Side-chain substitutions in a minibinder against an SMI1/KNR4 family protein

The target was an SMI1/KNR4 family protein from Yersiniaceae.

Target sequence: MNTENKKLSTLIGKIHTIAKSRLAAGYEDRNGINEHQVTPCHHALTLLGGDDFAESYLPFLRNVNGFDLNGVRLFGYFDDKGDERDLRKQLADLKAFPELFPDAFNDWVLIGETDTDILIFNKKNGSYENRDRIGLDRLNESYDDIVGLLISLMPLIE

Starting binder sequence: NDNGLLVNMMRRRAYETDDPEPFIKVAERASKQGQYEVVRNLVKVLREFGGKFSDEAIQEIVELAR

In silico complex, binder last:
């Protein structure tokens, strides 16, 4: 097990622990995607963001199928792609209304949001980005992989 | 919840411009596709910007939710 996979497993373990502690408040603790979903999910992620995105995001989804904790949301992959928590549904809803988005959005895969920001994977440079919700051209921070992004989100979730 | 990211993008665009035309086009497309919740959310967002968008422009969008 390489260092990045161990860090990812540790972070997702914390996410599961937090989610379980909040079930009474109406939050959910999502399992990773099921075995039958792995191949079609990989294909969908590749179509959305290319090989780099699929390689980085699929291990995350195999451990937790997205989450919504304390206003921090990461989207997942569901058999019903009309599910509001699904990456494809979220992106398709946005692409239906291009008037609302800058041209640069065509290079982005929307993966989630916080109260103040959106979270994307940028196909042009292969990195995850946190961008201001109002000024989308304003980059707050960039991360080489999903571990870096998750580390940045943990203080907001905890 | 603000119904996910689309509503946030509506707010972003409404902050950036006082031109109602992009919003009228979004509302027209959403209405033709039967997506009336999008139209209603758009009205709600534009009203948050008090006076920036004319009553006439907002009413045009309101009528597309029917």
């Amino acid at each position: 097990m390489n260092t990045e996979n161990k860090k990812l497993s540790t972070l997702i373990g914390k996410i599961h622990t937090i989610a379980k502690s909040r079930l009474a408040a109406g939050y959910e603790d999502r399992n990773g995607i099921n075995e039958h979903q792995v191949t079609p999910c990989h294909h969908a992620l590749t179509l959305l963001g290319g090989d780099d995105f699929a390689e980085s995001y699929l291990p995350f989804l195999r451990n937790v199928n997205g989450f919504d904790l304390n206003g921090v949301r990461l989207f997942g992959y569901f058999d019903d792609k009309g599910d509001e928590r699904d990456l494809r549904k979220q992106l398709a809803d946005l692409k239906a209304f291009p008037e609302l988005f800058p041209d640069a959005f065509n290079d982005w895969v929307l993966i989630g949001e916080t109260d103040t920001d959106i979270l994307i994977f940028n196909k042009k440079n292969g990195s995850y980005e946190n961008r201001d919700r109002i000024g989308l051209d304003r980059l707050n921070e960039s991360y080489d992989d999903i571990v870096g992004l998750l580390i940045s989100l943990m203080p907001l979730i905890e | 919840n603000d119904n996910g990211l689309l509503v946030n993008m509506m707010r972003r665009r409404a902050y950036e411009t006082d031109d109602p035309e992009p919003f009228i086009k979004v509302a027209e497309r959403a209405s033709k596709q039967g997506q009336y919740e999008v139209v209603r959310n758009l009205v709600k967002v534009l009203r948050e910007f008090g006076g920036k968008f004319s009553d006439e422009a907002i009413q045009e969008i309101v009528e597309l939710a029917r």

Nothing was measured in a laboratory; every structure and every effect described here was a computed prediction.

The first mutant changed binder asparagine 1 to serine, at a loop position with no steady hold on the target. This variant was predicted to bind better and became the baseline. Ser1 made no steady contact either, and binder Arg13 stopped touching target Leu100, so the contacts did not explain the gain.

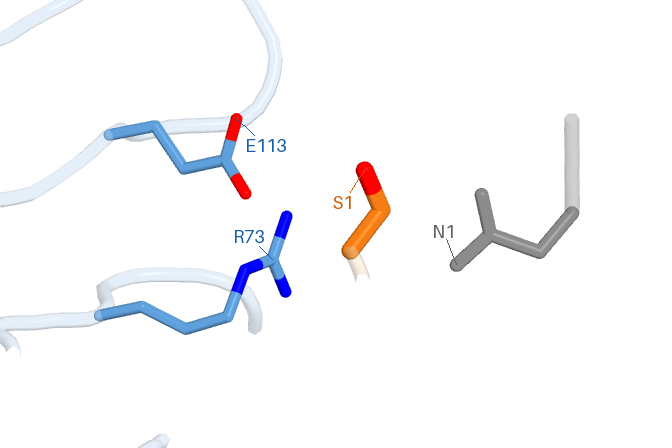
Asparagine 1 to serine, with the old binder overlaid on the new pose, the old side chain gray, the new one orange, and target Arg73 and Glu113 blue. These views use one predicted model apiece and draw its polar contacts as dashes; the text counts only contacts that most of the models share.

The next mutant combined asparagine 3 to threonine in the loop with arginine 12 to asparagine and arginine 13 to valine in helix 1. Asn3 had no steady partner, Arg12 hydrogen-bonded to the backbone of target Leu100 and touched Pro102, and Arg13 bonded to the backbone of target Glu99. The substitutions left predicted binding about the same, and the baseline stayed. Thr3 formed a backbone hydrogen bond to target Arg133, Asn12 grazed target Ile134, and Val13 met target Leu100, perhaps offsetting the lost bonds.

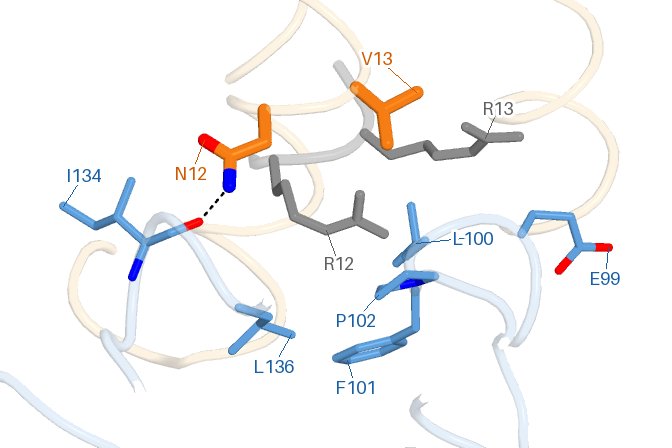
Arginine 12 to asparagine and arginine 13 to valine, with target Glu99, Leu100, Pro102 and Ile134.

Arginine 12 to leucine replaced only the binder residue that reached target Leu100 and Pro102. The computed consequence for complex formation was a loss. Leu12 rested against target Leu136, but a hydrocarbon side chain cannot donate a hydrogen bond, which may have mattered in this setting.

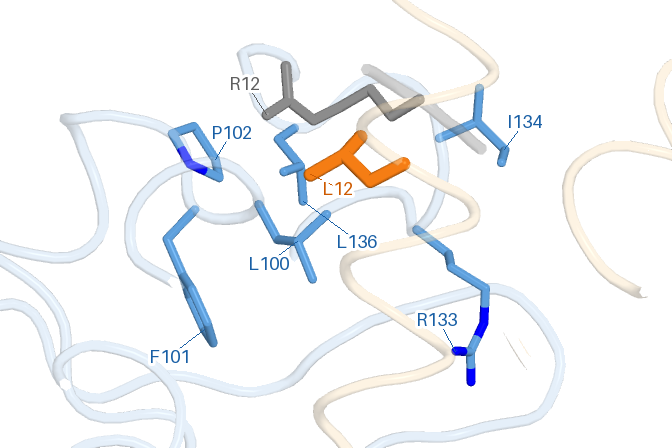
Arginine 12 to leucine, with target Leu100, Pro102 and Leu136.

Serine 1 to aspartate was paired with leucine 5 to serine. Ser1 had no steady partner, while Leu5, in helix 1, lay against target Phe101 and Leu110. This mutant was modelled to bind better and became the baseline. Asp1 brushed target Glu84, and Ser5 hydrogen-bonded to target Gln90. Binder Asn8 also gained a bond to target Glu113, so new polar contacts may have outweighed the lost packing.

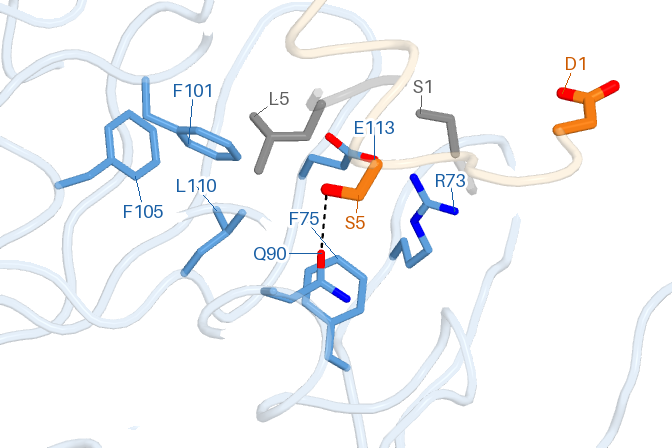
Leucine 5 to serine and serine 1 to aspartate, with target Gln90, Phe101, Leu110 and Glu113.

Three helix 1 substitutions came together: serine 5 to phenylalanine, asparagine 8 to tyrosine and methionine 10 to leucine. Ser5 and Asn8 had bonded to target Gln90 and Glu113, and Met10 had touched target Leu100. The set made predicted binding weaker. Phe5 settled among target Phe101, Phe105, Leu110 and Ile118, Tyr8 bonded to the backbone of target Arg133, and Leu10 kept the methionine's contact. Binder Leu6 and Arg12 lost packing, suggesting that the rings disturbed their neighbours.

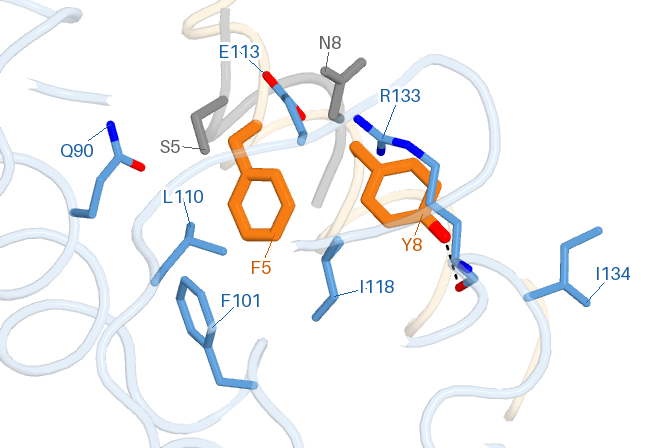
Serine 5 to phenylalanine and asparagine 8 to tyrosine, with target Gln90, Phe101, Glu113 and Arg133.

Another mutant carried aspartate 2 to serine, arginine 13 to glycine and tyrosine 15 to phenylalanine. Loop residue Asp2 had no steady partner; in helix 1, Arg13 held target Glu99 and Leu100, and Tyr15 touched target Ile134. The predicted result was a large loss. Phe15 preserved its contact, while Ser2 and Gly13 had none. Glycine removes the side chain and tends to destabilize helices, making it a plausible but unisolated cause.

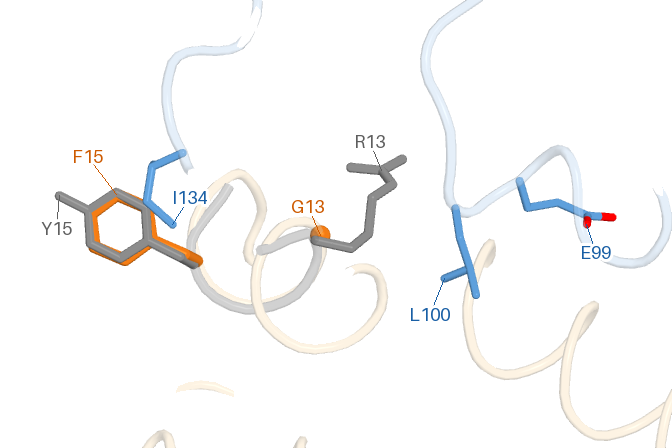
Arginine 13 to glycine and tyrosine 15 to phenylalanine, with target Glu99, Leu100 and Ile134.

Arginine 12 to serine shortened a binder side chain that now bonded to the backbone of target Leu100 and lay across Pro102, Ile134 and Leu136. The variant was expected to bind worse. Ser12 bonded to the backbone of target Ile134 and still touched Ile134 and Leu136, while binder Leu6 left target Asp93. Here the new bond apparently did not replace arginine's longer reach.

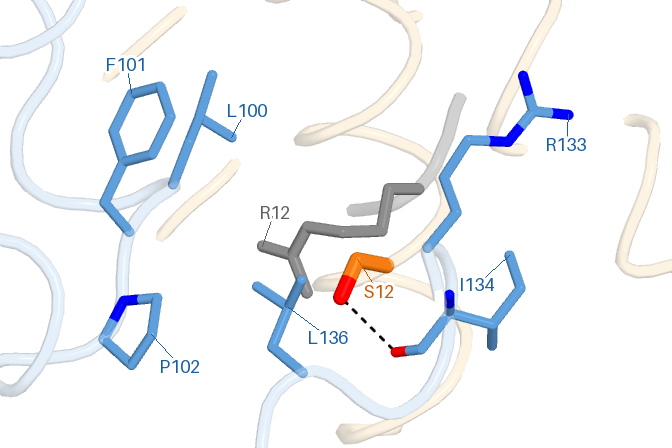
Arginine 12 to serine, with target Leu100, Pro102, Ile134 and Leu136.

Serine 5 to leucine restored the binder's original residue in place of the hydroxyl bonded to target Gln90. This made computed binding weaker. The pose shifted, Leu5 met target Leu94, Leu110 and Ile118, and binder Asn8 lost its bond to target Glu113. Because Asp1 remained, the comparison suggested that serine had contributed to the earlier paired gain.

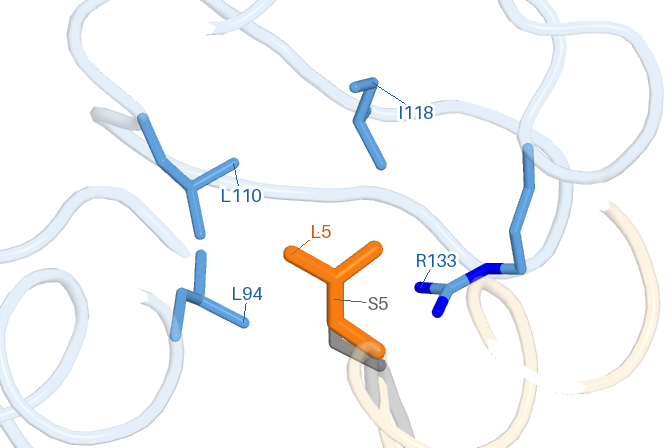
Serine 5 to leucine, with the old binder overlaid on the new pose and target Leu94, Leu110, Ile118 and Arg133.

In binder helix 2, proline 22 to lysine altered a residue that only skimmed target Glu99. The modelled effect on complex formation was a large loss. Lys22 lay against that glutamate without forming a salt bridge, and binder Arg12 lost touch with target Ile134. These small changes hardly explained the result; proline's rigidity may have helped position the helix.

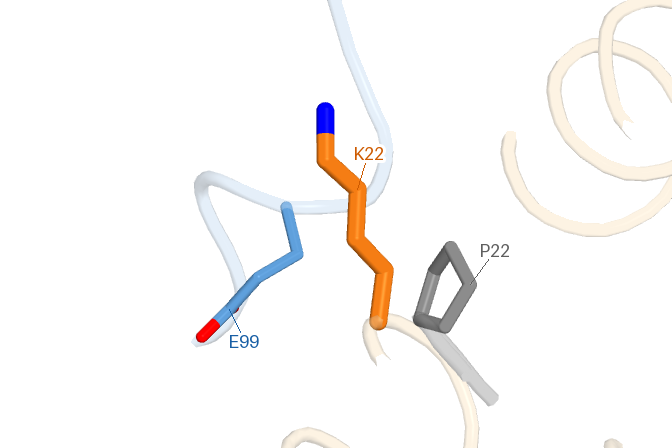
Proline 22 to lysine, with target Glu99.

Arginine 29 to isoleucine, also in helix 2, replaced a residue that bonded to the backbone of target Ala96 and formed a salt bridge with target Glu99. This mutant was predicted to bind far worse. Ile29 touched target Phe97 but could supply neither polar interaction, the likely reason. Binder Leu6 and Met9 also came away from target Phe101.

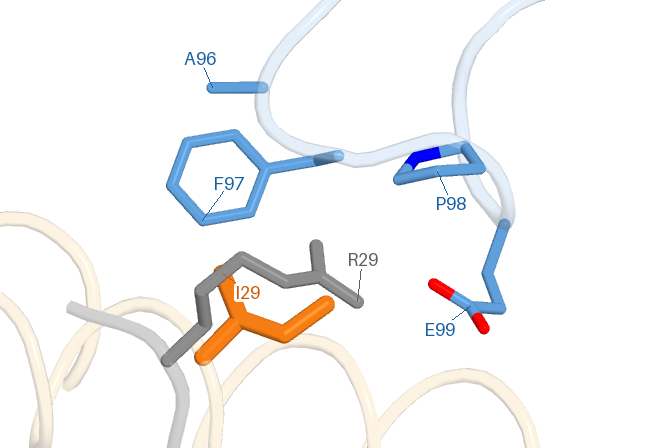
Arginine 29 to isoleucine, with target Ala96, Phe97 and Glu99.

Arginine 12 to lysine kept the positive charge of the binder residue spanning target Leu100, Pro102, Ile134 and Leu136. The substitution made predicted binding far weaker. The complex could not be placed reliably, so no new contacts could be read. Charge alone apparently did not account for arginine's contribution.

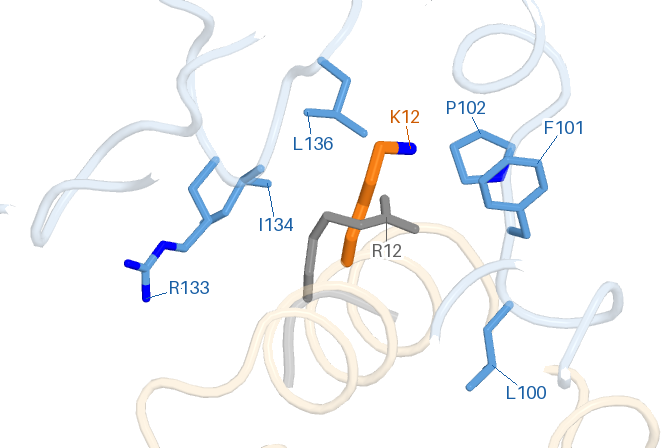
Arginine 12 to lysine, with target Leu100, Pro102, Ile134 and Leu136.

Aspartate 2 to asparagine came with asparagine 8 to tyrosine and methionine 9 to leucine. Asp2 had no steady contact, Asn8 engaged target Glu113 and Arg133, and Met9, in helix 1, lay against target Phe101 and Phe105. The computed consequence was a large loss. Asn2 stayed free, Tyr8 met target Phe105, Ile118 and Arg133, and Leu9 met target Leu94, Leu100 and Pro102. Binder Leu6 lost packing, suggesting a poorly seated helix, though no single substitution could be blamed.

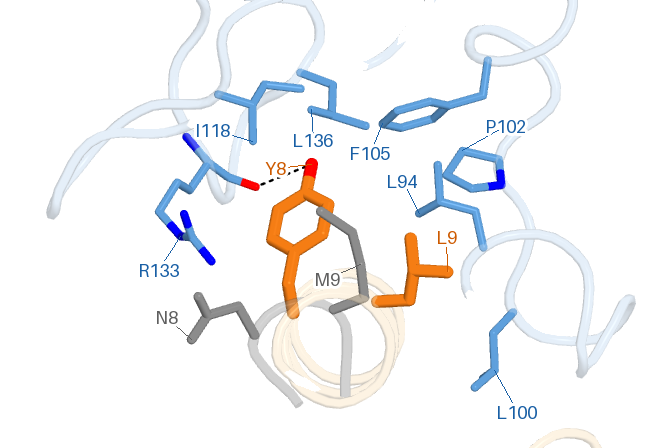
Methionine 9 to leucine and asparagine 8 to tyrosine, with target Leu94, Leu100, Phe105 and Arg133.

The next mutant joined asparagine 3 to leucine, serine 5 to leucine and methionine 9 to phenylalanine. Asn3 had grazed target Glu84, Ser5 had bonded to target Gln90, and Met9 had touched target Phe101 and Phe105. It was modelled to bind worse. Leu3 found no partner, Leu5 met target Phe75, Leu110 and Glu113, and Phe9 met target Leu94, Phe105 and Leu136. Neither binder position 6 nor 9 now reached target Phe101, a possible cause.

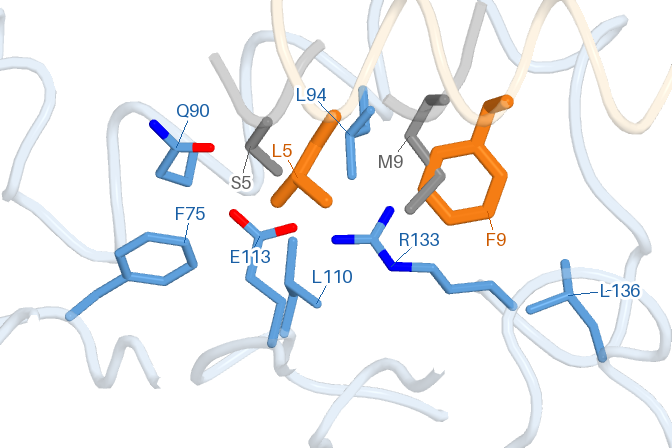
Serine 5 to leucine and methionine 9 to phenylalanine, with target Phe75, Gln90, Leu94 and Leu136.

Arginine 12 to valine put a short, branched side chain where the binder had bonded to target Leu100 and covered Pro102, Ile134 and Leu136. It made expected binding weaker. Val12 touched target Pro102, Arg133 and Leu136, and binder Ser5 gained a bond to target Asp93. As with leucine, packing at position 12 seemed not to repay the missing hydrogen bond.

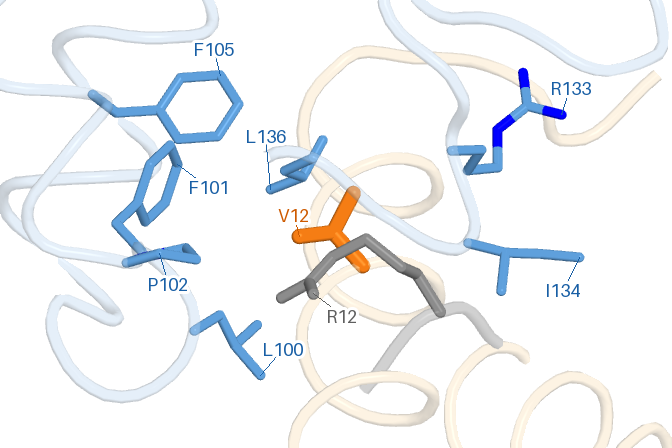
Arginine 12 to valine, with target Leu100, Pro102, Arg133 and Leu136.

Serine 5 to leucine, arginine 12 to serine and arginine 66 to glutamine were then combined. Ser5 had bonded to target Gln90 and Arg12 to target Leu100, while Arg66, in the binder's terminal loop, had no steady partner. The predicted consequence was a gain, and this mutant became the baseline. Leu5 touched target Gln90, Phe101 and Leu110, Ser12 bonded to the backbone of target Ile134, and Gln66 remained free. Binder Asn8 traded target Glu113 for the backbone of Arg133, and binder Met9 added target Leu100 and Leu136. Leu5 and Ser12 had each been unfavorable alone, so they may have seated helix 1 differently together, although a contribution from Gln66 could not be excluded.

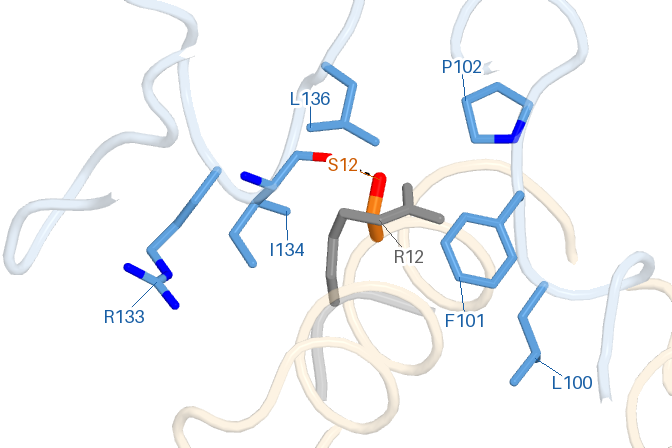
Arginine 12 to serine, with target Leu100, Arg133, Ile134 and Leu136.

Arginine 13 to methionine replaced the binder side chain bonded to the backbone of target Glu99. This variant was computed to bind far worse. Met13 lay against target Glu99 and Leu100 without that bond, and binder Leu5 left target Phe101. The bond probably mattered in this baseline, though valine had been tolerated here alongside other substitutions.

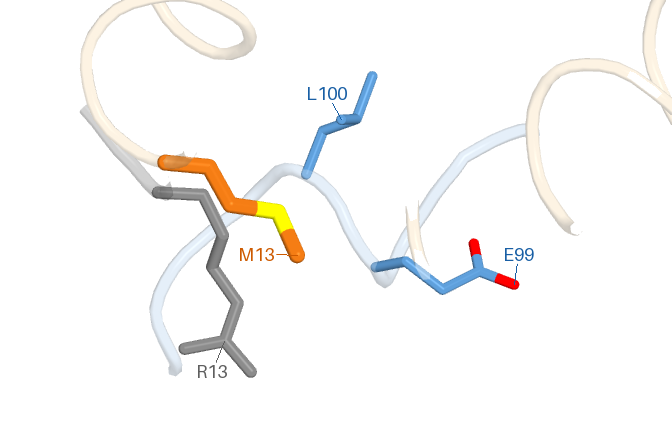
Arginine 13 to methionine, with target Glu99 and Leu100.

Leucine 6 to methionine changed a helix 1 residue nestled against target Asp93, Phe97 and Phe101. It made predicted binding weaker. Met6 kept the first two partners but exchanged target Phe101 for Leu100, suggesting that branched leucine fitted the aromatic surface better.

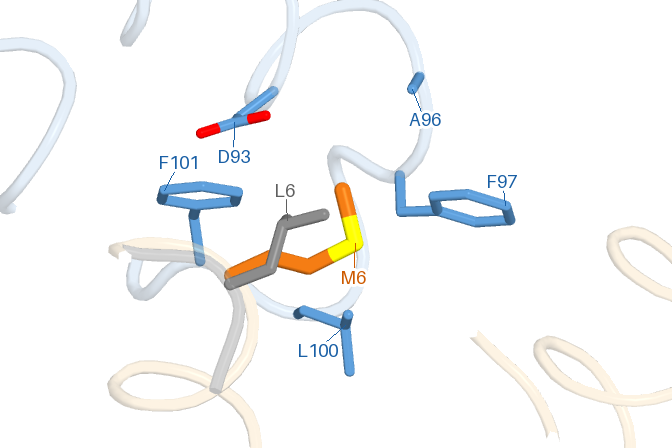
Leucine 6 to methionine, with target Asp93, Phe97, Leu100 and Phe101.

Valine 26 to lysine was paired with alanine 30 to valine in helix 2. Both old residues touched target Phe97, and Val26 also met target Glu99 and Leu100. The modelled consequence was a large loss. No reliable arrangement of the complex emerged. Added charge and bulk may have been hard to accommodate on this largely nonpolar patch, but the two substitutions were not separated.

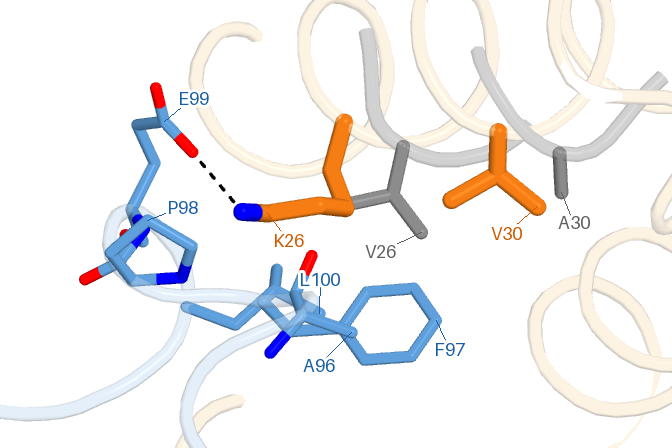
Valine 26 to lysine and alanine 30 to valine, with target Phe97, Glu99 and Leu100.

The best design overall was the baseline carrying Asp1, Leu5, Ser12 and Gln66. It was predicted to bind far better than the start, from which it differed at positions 1, 12 and 66.

Final binder sequence: DDNGLLVNMMRSRAYETDDPEPFIKVAERASKQGQYEVVRNLVKVLREFGGKFSDEAIQEIVELAQ

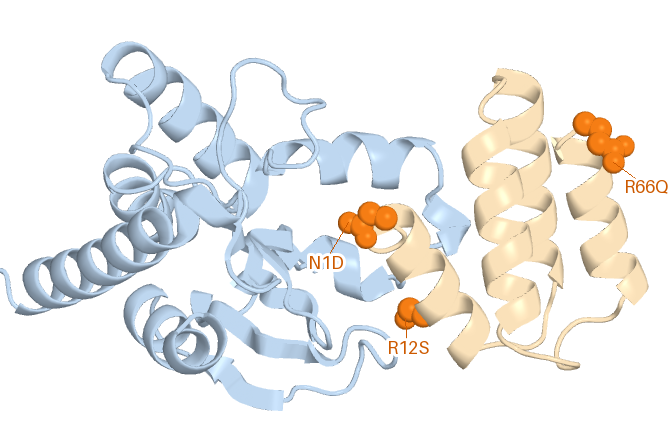
The whole final complex, with the target pale blue, the binder pale orange and the side chains that differ from the start as orange spheres.

The predictions favored a binder that covered the target's nonpolar surface around Phe97, Leu100 and Phe101 with closely fitting side chains. Binder Leu5, Leu6, Met9 and Met10 supplied these from helix 1, Phe23, Val26 and Ala30 from helix 2, and Val38 from helix 3. Around that patch they favored hydrogen bonds to the target's backbone: binder Arg13 to Glu99, binder Asn8 to Arg133, binder Ser12 to Ile134, and binder Arg29 to Ala96, with its salt bridge to target Glu99. Binder positions 5 and 12 were best considered together, since serine at 5 was favored with arginine at 12, whereas the best design had leucine and serine alongside Gln66.

The predictions argued against replacing binder Pro22 with lysine, Arg29 with isoleucine, Arg13 with methionine or Leu6 with methionine, and against leucine, valine or lysine at 12. Aromatic rings at 5, 8 or 9, glycine at 13 and larger residues at 26 and 30 were also disfavored, though tested only in combinations. Extra nonpolar contact was generally a poor predicted trade when it cost a hydrogen bond or drew helix 1 side chains away from target Phe101.